Shaping a nanobody interface against a DUF1858 protein

The site on this DUF1858 domain-containing protein from Carnobacteriaceae posed a problem of mixed chemistry. Its largely helical surface set methionine, valine and leucine beside lysine, arginine and glutamine, so a binder had to meet both groups that shed water readily and groups that are costly to bury. Nothing was measured in a laboratory: structures and outcomes alike were computed predictions.

Target sequence: MKKINLNETVYQLIQQYPELKNILVHMGFTPLQNDHLLNSVGRMMPLKKGAEQIGLDIPELIAKLEGQGFTIEENA

Starting nanobody: EVQLVESGGGLVQPGRSLTLSCAASGFDFRKYIMGWYRQAPGKQRELVAAIEDDTTLYADSVKGRFTISRDNAKNSIYLQMNSLRPEDTALYYCAAIDWRYGIVYWGQGTQVTVSS

Structure prediction before any mutation:
């Protein structure tokens, strides 16, 4: 079972699920294409917060990830 | 006009401490990830530390020795550098980072030299 907690950093999630990078980029999470950003500030950027900052619709993000076989969680 | 002005650099002996300051003007720095980068001669700039709200990030090479902080009233960030080593020698830059675009503003840099 592939779990994503929305409060984990984009760096941690992509380390755990490398395929997630391209999935997120295709959804519009284009800053993840920049490895300098991913390997630096991406280490402090939770997936939900990062998506909100670039203007992605969070319910749509969740639905798309669930369609890719992920189980989505949100906890502190 | 947007400005980031670093200060506090200097020559120090190994094992000593320095505090770097960066004063921001011309923008609301609270809307950005603020960070310290450094560049040694012949090397690429590397992130040293970053802060957004109360969340901090450190390069592995400086964890436990360096502390980033900010003072919203003074529009400033700081880097407390303890237990300095010769490999910390570099030009240290303040940066404002917008996650969407990367580094949006750079300061001019302040030199830190750690030598016996």
């Amino acid at each position: 079972m592939k779990k994503i907690n929305l409060n984990e950093t984009v760096y941690q999630l992509i380390q755990q699920y490398p395929e997630l990078k391209n999935i997120l980029v295709h959804m519009g999470f284009t800053p993840l294409q920049n490895d300098h950003l991913l390997n630096s500030v991406g280490r402090m950027m939770p997936l939900k917060k990062g998506a909100e900052q670039i203007g992605l619709d969070i319910p749509e993000l969740i639905a798309k990830l669930e369609g890719q076989g992920f189980t989505i969680e949100e906890n502190a | 006009e947007v400005q980031l002005v670093e200060s506090g650099g200097g020559l120090v002996q190994p094992g000593r401490s320095l505090t770097l300051s960066c004063a921001a003007s011309g923008f609301d720095f609270r809307k950005y990830i603020m960070g310290w980068y450094r560049q040694a001669p012949g090397k690429q700039r590397e992130l040293v530390a970053a802060i957004e709200d109360d969340t901090t990030l450190y390069a592995d090479s400086v964890k436990g020795r360096f502390t980033i902080s900010r003072d919203n009233a003074k529009n400033s960030i700081y880097l407390q550098m303890n237990s300095l080593r010769p490999e910390d020698t570099a030009l240290y830059y303040c940066a404002a980072i917008d996650w969407r675009y990367g580094i949006v503003y750079w300061g001019q840099g302040t030199q830190v030299t750690v030598s016996s």

Numbering is sequential along each chain and follows no antibody scheme. At the outset, binder I33 and I97 lay against target V41, binder T55 and L57 against target M44, and binder W99 among several mostly nonpolar residues. Binder E52 and D53 formed salt bridges with target K49. Each trial applied its swaps to the incumbent, the best design so far.

1. A50Y with G102I was predicted to be detrimental to binding, relative to the starting design. Binder A50 in CDR2 had only grazed target M44, and G102 in CDR3 had only grazed target L37. The variant could not be placed reliably on the target. One or both larger side chains may have been too bulky, and neither was kept.

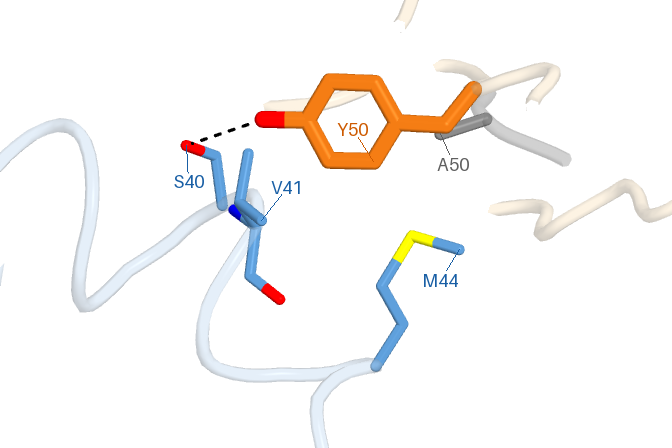
A50Y beside target S40, V41 and M44, with the old side chain gray, the new one orange and target residues blue. Each close-up shows one of several predicted models, with close polar atoms joined by dashes; the discussion ignores those that don't recur across predictions.

2. Grafting Y32F and G102A onto the incumbent improved its modelled grip. The new methyl group of binder A102 rested on target P31, and binder W99 gained contact with target Q53. Binder position 32 in CDR1 made no lasting contact as either residue. A small nonpolar contact with proline was a plausible source of the gain, although an indirect effect of F32 could not be excluded. Both swaps were carried forward.

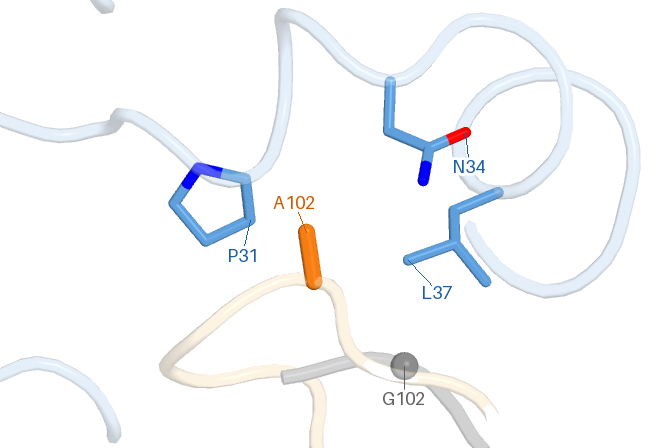
G102A beside target P31, N34 and L37.

3. E52V with A102W was evaluated, and the prediction was strongly unfavorable. Valine could make neither the salt bridge from binder E52 to target K49 nor its hydrogen bond to target Q53. Tryptophan put a large ring where a methyl group had met target P31, perhaps crowding it. No dependable complex emerged, and the incumbent stood.

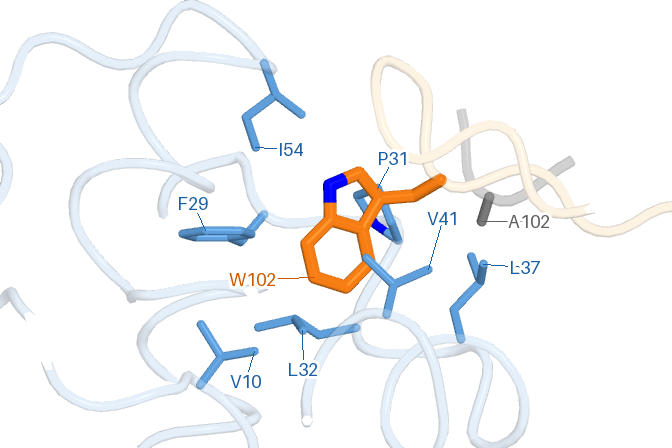
A102W among target F29, P31, L32 and L37.

4. Adding E52T and A102T was expected to make binding much weaker. The same binder contacts with target K49, Q53 and P31 were at stake, and again the variant found no convincing placement. Threonine is modest in size but branches close to the backbone, which may have suited position 102 poorly; the shortened side chain at 52 could also have been responsible. Both swaps were dropped.

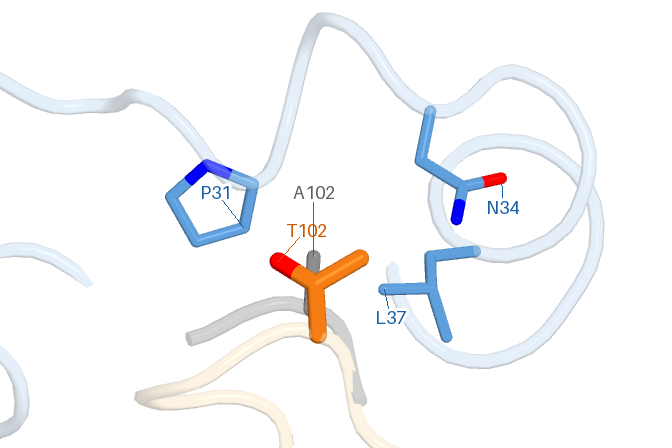
A102T beside target P31, N34 and L37.

5. With W99P and Y101L, predicted affinity fell sharply. Binder W99 had spread across target V10, F29, P31, L32, V41, M45 and Q53, whereas binder Y101 had no stable partner. The variant's bound arrangement was uncertain. Losing the indole for a proline that constrains the loop seemed the likelier cause, though the swaps were not separated, and neither was retained.

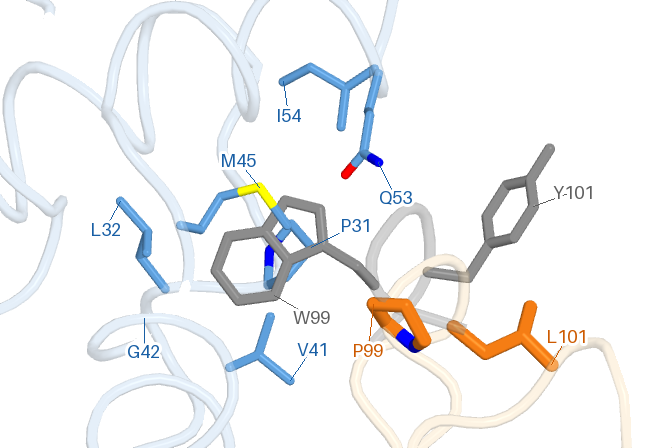
W99P and Y101L near target P31, L32, V41 and M45.

6. The computed effect of I33L with A50K was a large reduction in binding. Binder I33 had rested on target V41, with binder A50 just reaching target V41 and M44. Lysine would bring a charge to this nonpolar patch, and leucine would alter the fit against it. Without a trustworthy model of the complex, both explanations remained inferences. The incumbent was unchanged.

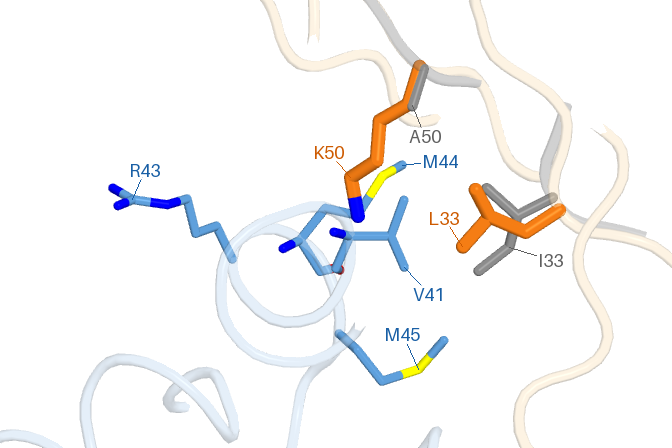
I33L and A50K laid onto the earlier design's pose, near target V41, R43, M44 and M45.

7. E52D with R100K was predicted to be about neutral for binding. The shorter binder D52 kept the salt bridge to target K49 but lost the hydrogen bond to target Q53, while binder K100 met target I54 as arginine had. Binder W99 gained contact with target G50, including a backbone hydrogen bond. These charge-preserving swaps may have traded comparable interactions, and they were not adopted.

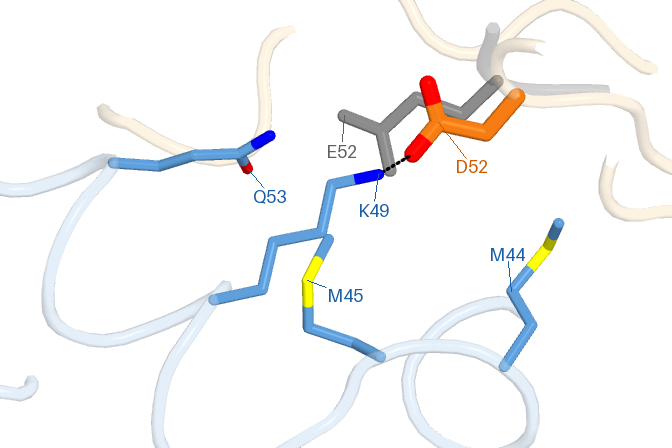
E52D beside target M44, M45, K49 and Q53.

8. Grafting on A50L and E52Q tightened the predicted grip. Binder L50 settled against target S40, V41 and M44, a surface that alanine had scarcely reached. Binder Q52 gave up the salt bridge to target K49 but still hydrogen-bonded to target Q53. Elsewhere, binder framework Y37 met target H36, and binder W99 hydrogen-bonded to the backbone of target G50. Leucine plausibly filled a nonpolar gap without tyrosine's bulk or lysine's charge, but the gain belonged to the pair, and both entered the incumbent.

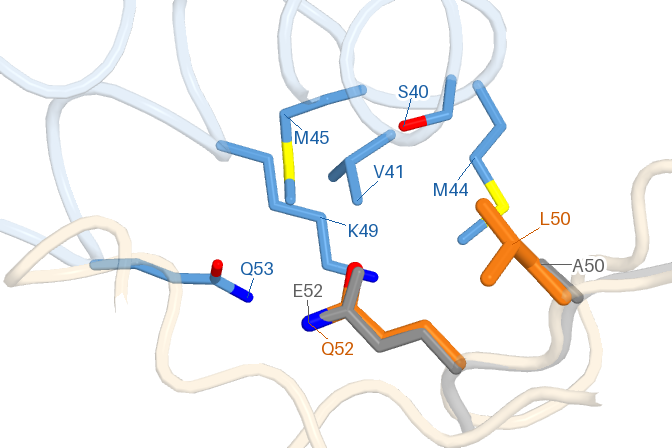
E52Q and A50L beside target S40, V41, M44, K49 and Q53.

9. Q52S with D53W was assessed, and the computed call was unfavorable. Binder S52 lost the hydrogen bond to target Q53 and merely brushed target M44. Binder W53 lay across target M45, K49 and Q53 at the cost of the remaining salt bridge, and binder I97 lost target L37. The added surface apparently did not repay these losses, and the pair was set aside.

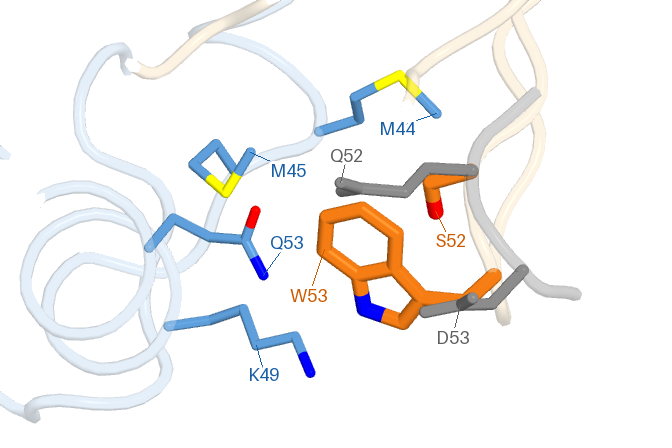
D53W and Q52S beside target M44, M45, K49 and Q53.

10. Adding I97R and W99V was expected to weaken binding greatly. Binder I97 had covered target L37 and V41, while binder W99 combined broad nonpolar contact with its hydrogen bond to target G50. Arginine brought charge toward a hydrophobic surface, and valine had neither the reach nor the donor group of an indole. Either could explain why no reliable complex was obtained. The incumbent remained.

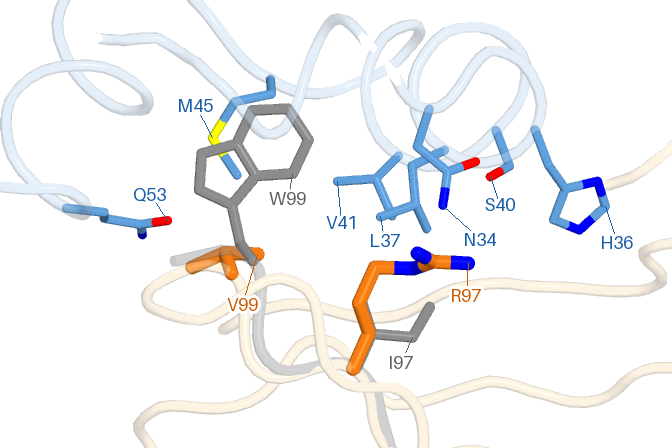
W99V and I97R laid onto the earlier design's pose, near target L37, V41, M45 and Q53.

11. With Q52L and L57Y, modelled affinity decreased. Binder L52 exchanged the hydrogen bond to target Q53 for contact with target M45 and K49, while binder Y57 met target R43 and M44 just as leucine had. Binder W99 gained target L37, which binder I97 lost, but gave up target Q53 and its bond to target G50. The CDR2 swaps may thus have unsettled CDR3, and they were discarded.

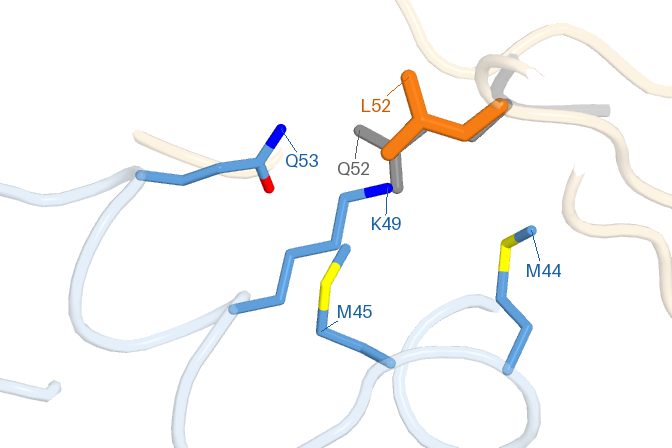
Q52L beside target M44, M45, K49 and Q53.

12. The predicted effect of L50I with W99Y, judged against the incumbent, was a reduction in binding. Binder I50 retained target S40, V41 and M44. Binder Y99 kept target F29, P31, V41 and M45 and reached I54, but lost L32, Q53 and the G50 hydrogen bond. A new bond from binder Y37 to target S40 did not rescue the design. The smaller ring probably fitted less well, although isoleucine's branching might also have mattered. Neither swap was kept.

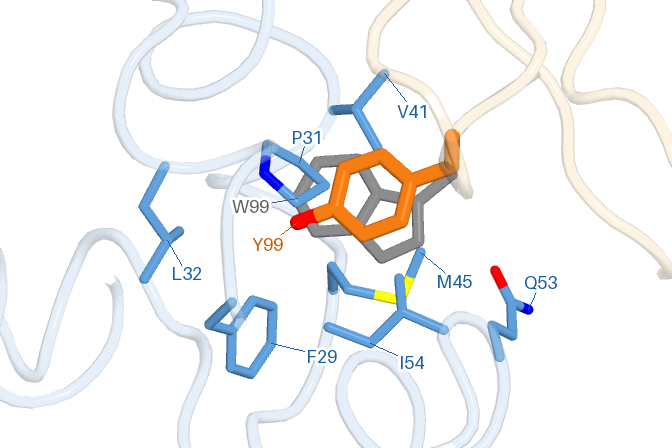
W99Y among target F29, P31, L32, V41, M45 and I54.

13. L50Q with L57S was predicted to be severely detrimental to binding. Binder Q50 hydrogen-bonded to the backbone of target S40 and still met M44, but left V41. Binder S57 kept target M44 and lost R43. Binder I33 gained target M44, while binder W99 lost target G50 and Q53. Two polar replacements for leucine likely removed hydrophobic cover that the new hydrogen bond could not replace, and the incumbent held.

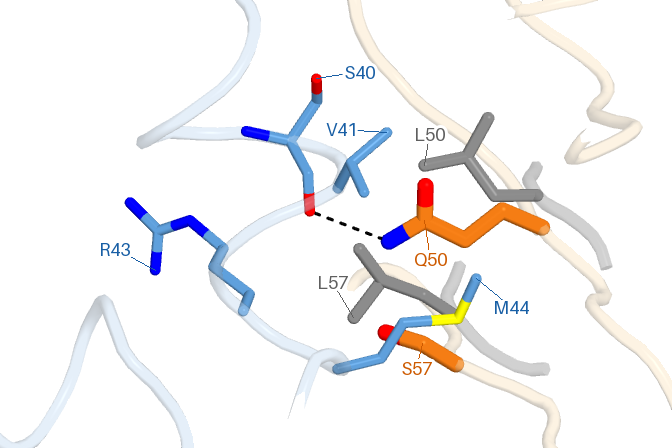
L50Q and L57S beside target S40, V41, R43 and M44.

14. Grafting on Q52V and A102M greatly loosened the modelled grip. Valine removed the group that bonded to target Q53, methionine lengthened the side chain facing target P31, and the variant could not be positioned with confidence. It was rejected. The result fitted a shortage of room at binder position 102, although every replacement of that alanine had come with a branched valine or threonine at position 52.

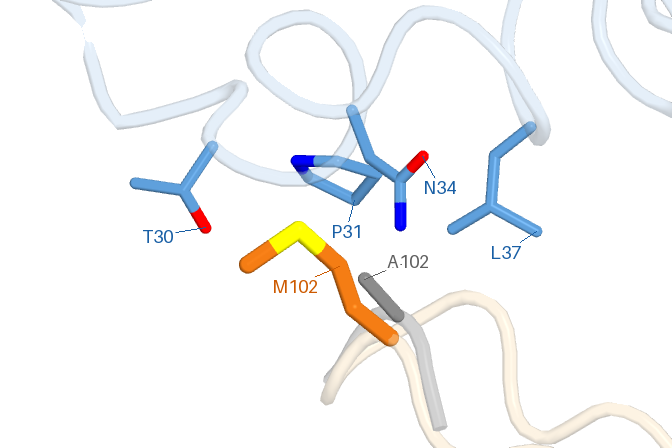
A102M beside target T30, P31, N34 and L37.

15. T55L with R100K was evaluated, and the prediction was favorable. Binder T55 had touched target M44, whereas L55 lay against target K49, possibly using the hydrocarbon stretch of that lysine. Binder K100 kept target I54 but not Q53, and binder W99 exchanged target Q53 for L37. R100K had been part of a neutral pair in trial 7, which pointed toward leucine without isolating it. Both swaps were carried forward.

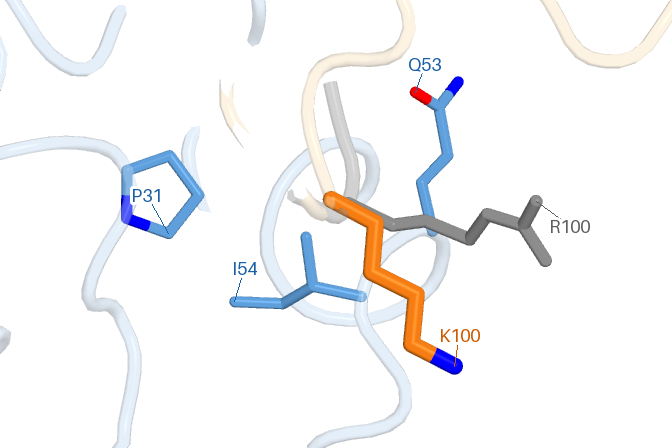
R100K beside target P31, Q53 and I54.

16. Adding I33V and L55Y was expected to make binding weaker. Binder V33 still touched target V41 and M44, and binder Y55 reached target M44 and P46 as well as K49. Since no partner was lost, the contacts did not explain the decline. The incumbent kept its isoleucine and leucine.

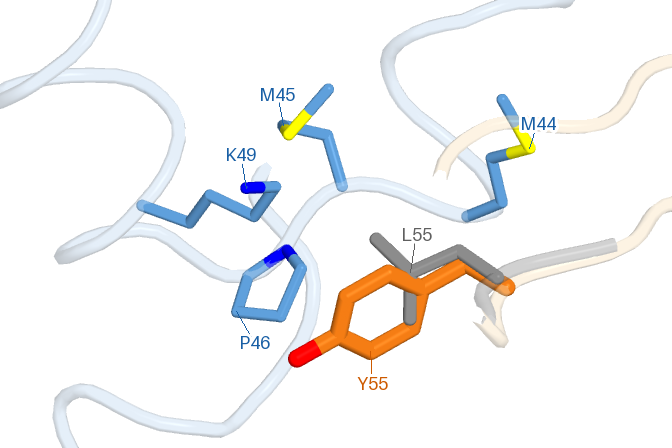
L55Y beside target M44, M45, P46 and K49.

17. With D53E and L57V, predicted affinity stayed about the same. Binder E53 preserved the salt bridge to target K49 despite its extra methylene, and binder V57 retained target R43 and M44 while losing S40. Keeping an acid at one position and an aliphatic group at the other appeared sufficient, but the pair did not displace the incumbent.

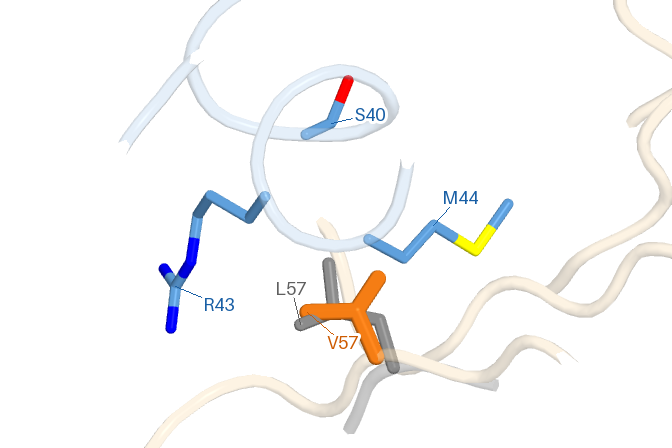
L57V beside target S40, R43 and M44.

18. The computed effect of Q52Y with L55I on binding was roughly neutral. Binder Y52 replaced the hydrogen bond to target Q53 with contact across target M45, K49 and Q53, and binder I55 added target M44 and P46 to K49. The backbone of binder K31 bonded to target Q53 and binder I33 reached target M45, while binder Y37 lost target H36. Gains and losses may have cancelled, suggesting that the hydrogen bond from Q52 was replaceable. The incumbent was retained.

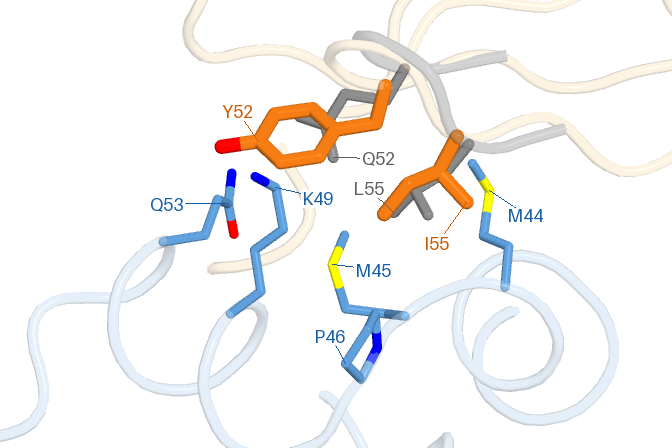
Q52Y and L55I beside target M44, M45, P46, K49 and Q53.

The best design overall came from trial 15 and carried Y32F, A50L, E52Q, T55L, R100K and G102A. It was predicted to bind far better than the starting nanobody, with moderate confidence in its modelled interface.

Final sequence: EVQLVESGGGLVQPGRSLTLSCAASGFDFRKFIMGWYRQAPGKQRELVALIQDDLTLYADSVKGRFTISRDNAKNSIYLQMNSLRPEDTALYYCAAIDWKYAIVYWGQGTQVTVSS

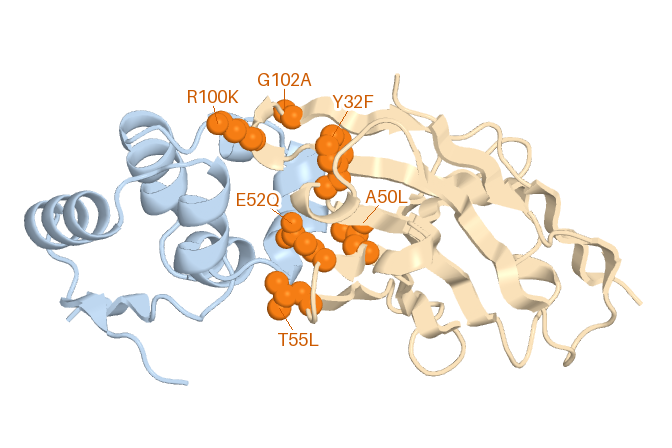
The whole final complex, with the target pale blue, the binder pale orange and side chains that differ from the start as orange spheres.

The predictions favored a hydrophobic center with a few polar contacts around it. Binder W99 supplied a broad aromatic face to target F29, P31, L32, L37 and V41, while aliphatic I33, L50, L57 and I97 covered the stretch from target L37 to M44. Binder framework Y37 and L47 met target H36 and S40. Near target K49 and Q53, the favored binder had an acid at 53, leucine at 55 and glutamine at 52, although position 52 did not require a charge and tolerated tyrosine alongside I55. Binder K100 lay against target I54, and a small alanine at 102 suited the space by target P31.

Because the swaps came in pairs, the cautions remained inferences. The predictions disfavored binders that replaced W99, put charged or polar groups at 50 or 97, placed serine or tyrosine at 57, gave up the acid at 53, or enlarged 102 beyond alanine. Touching more of the target did not by itself improve predicted binding.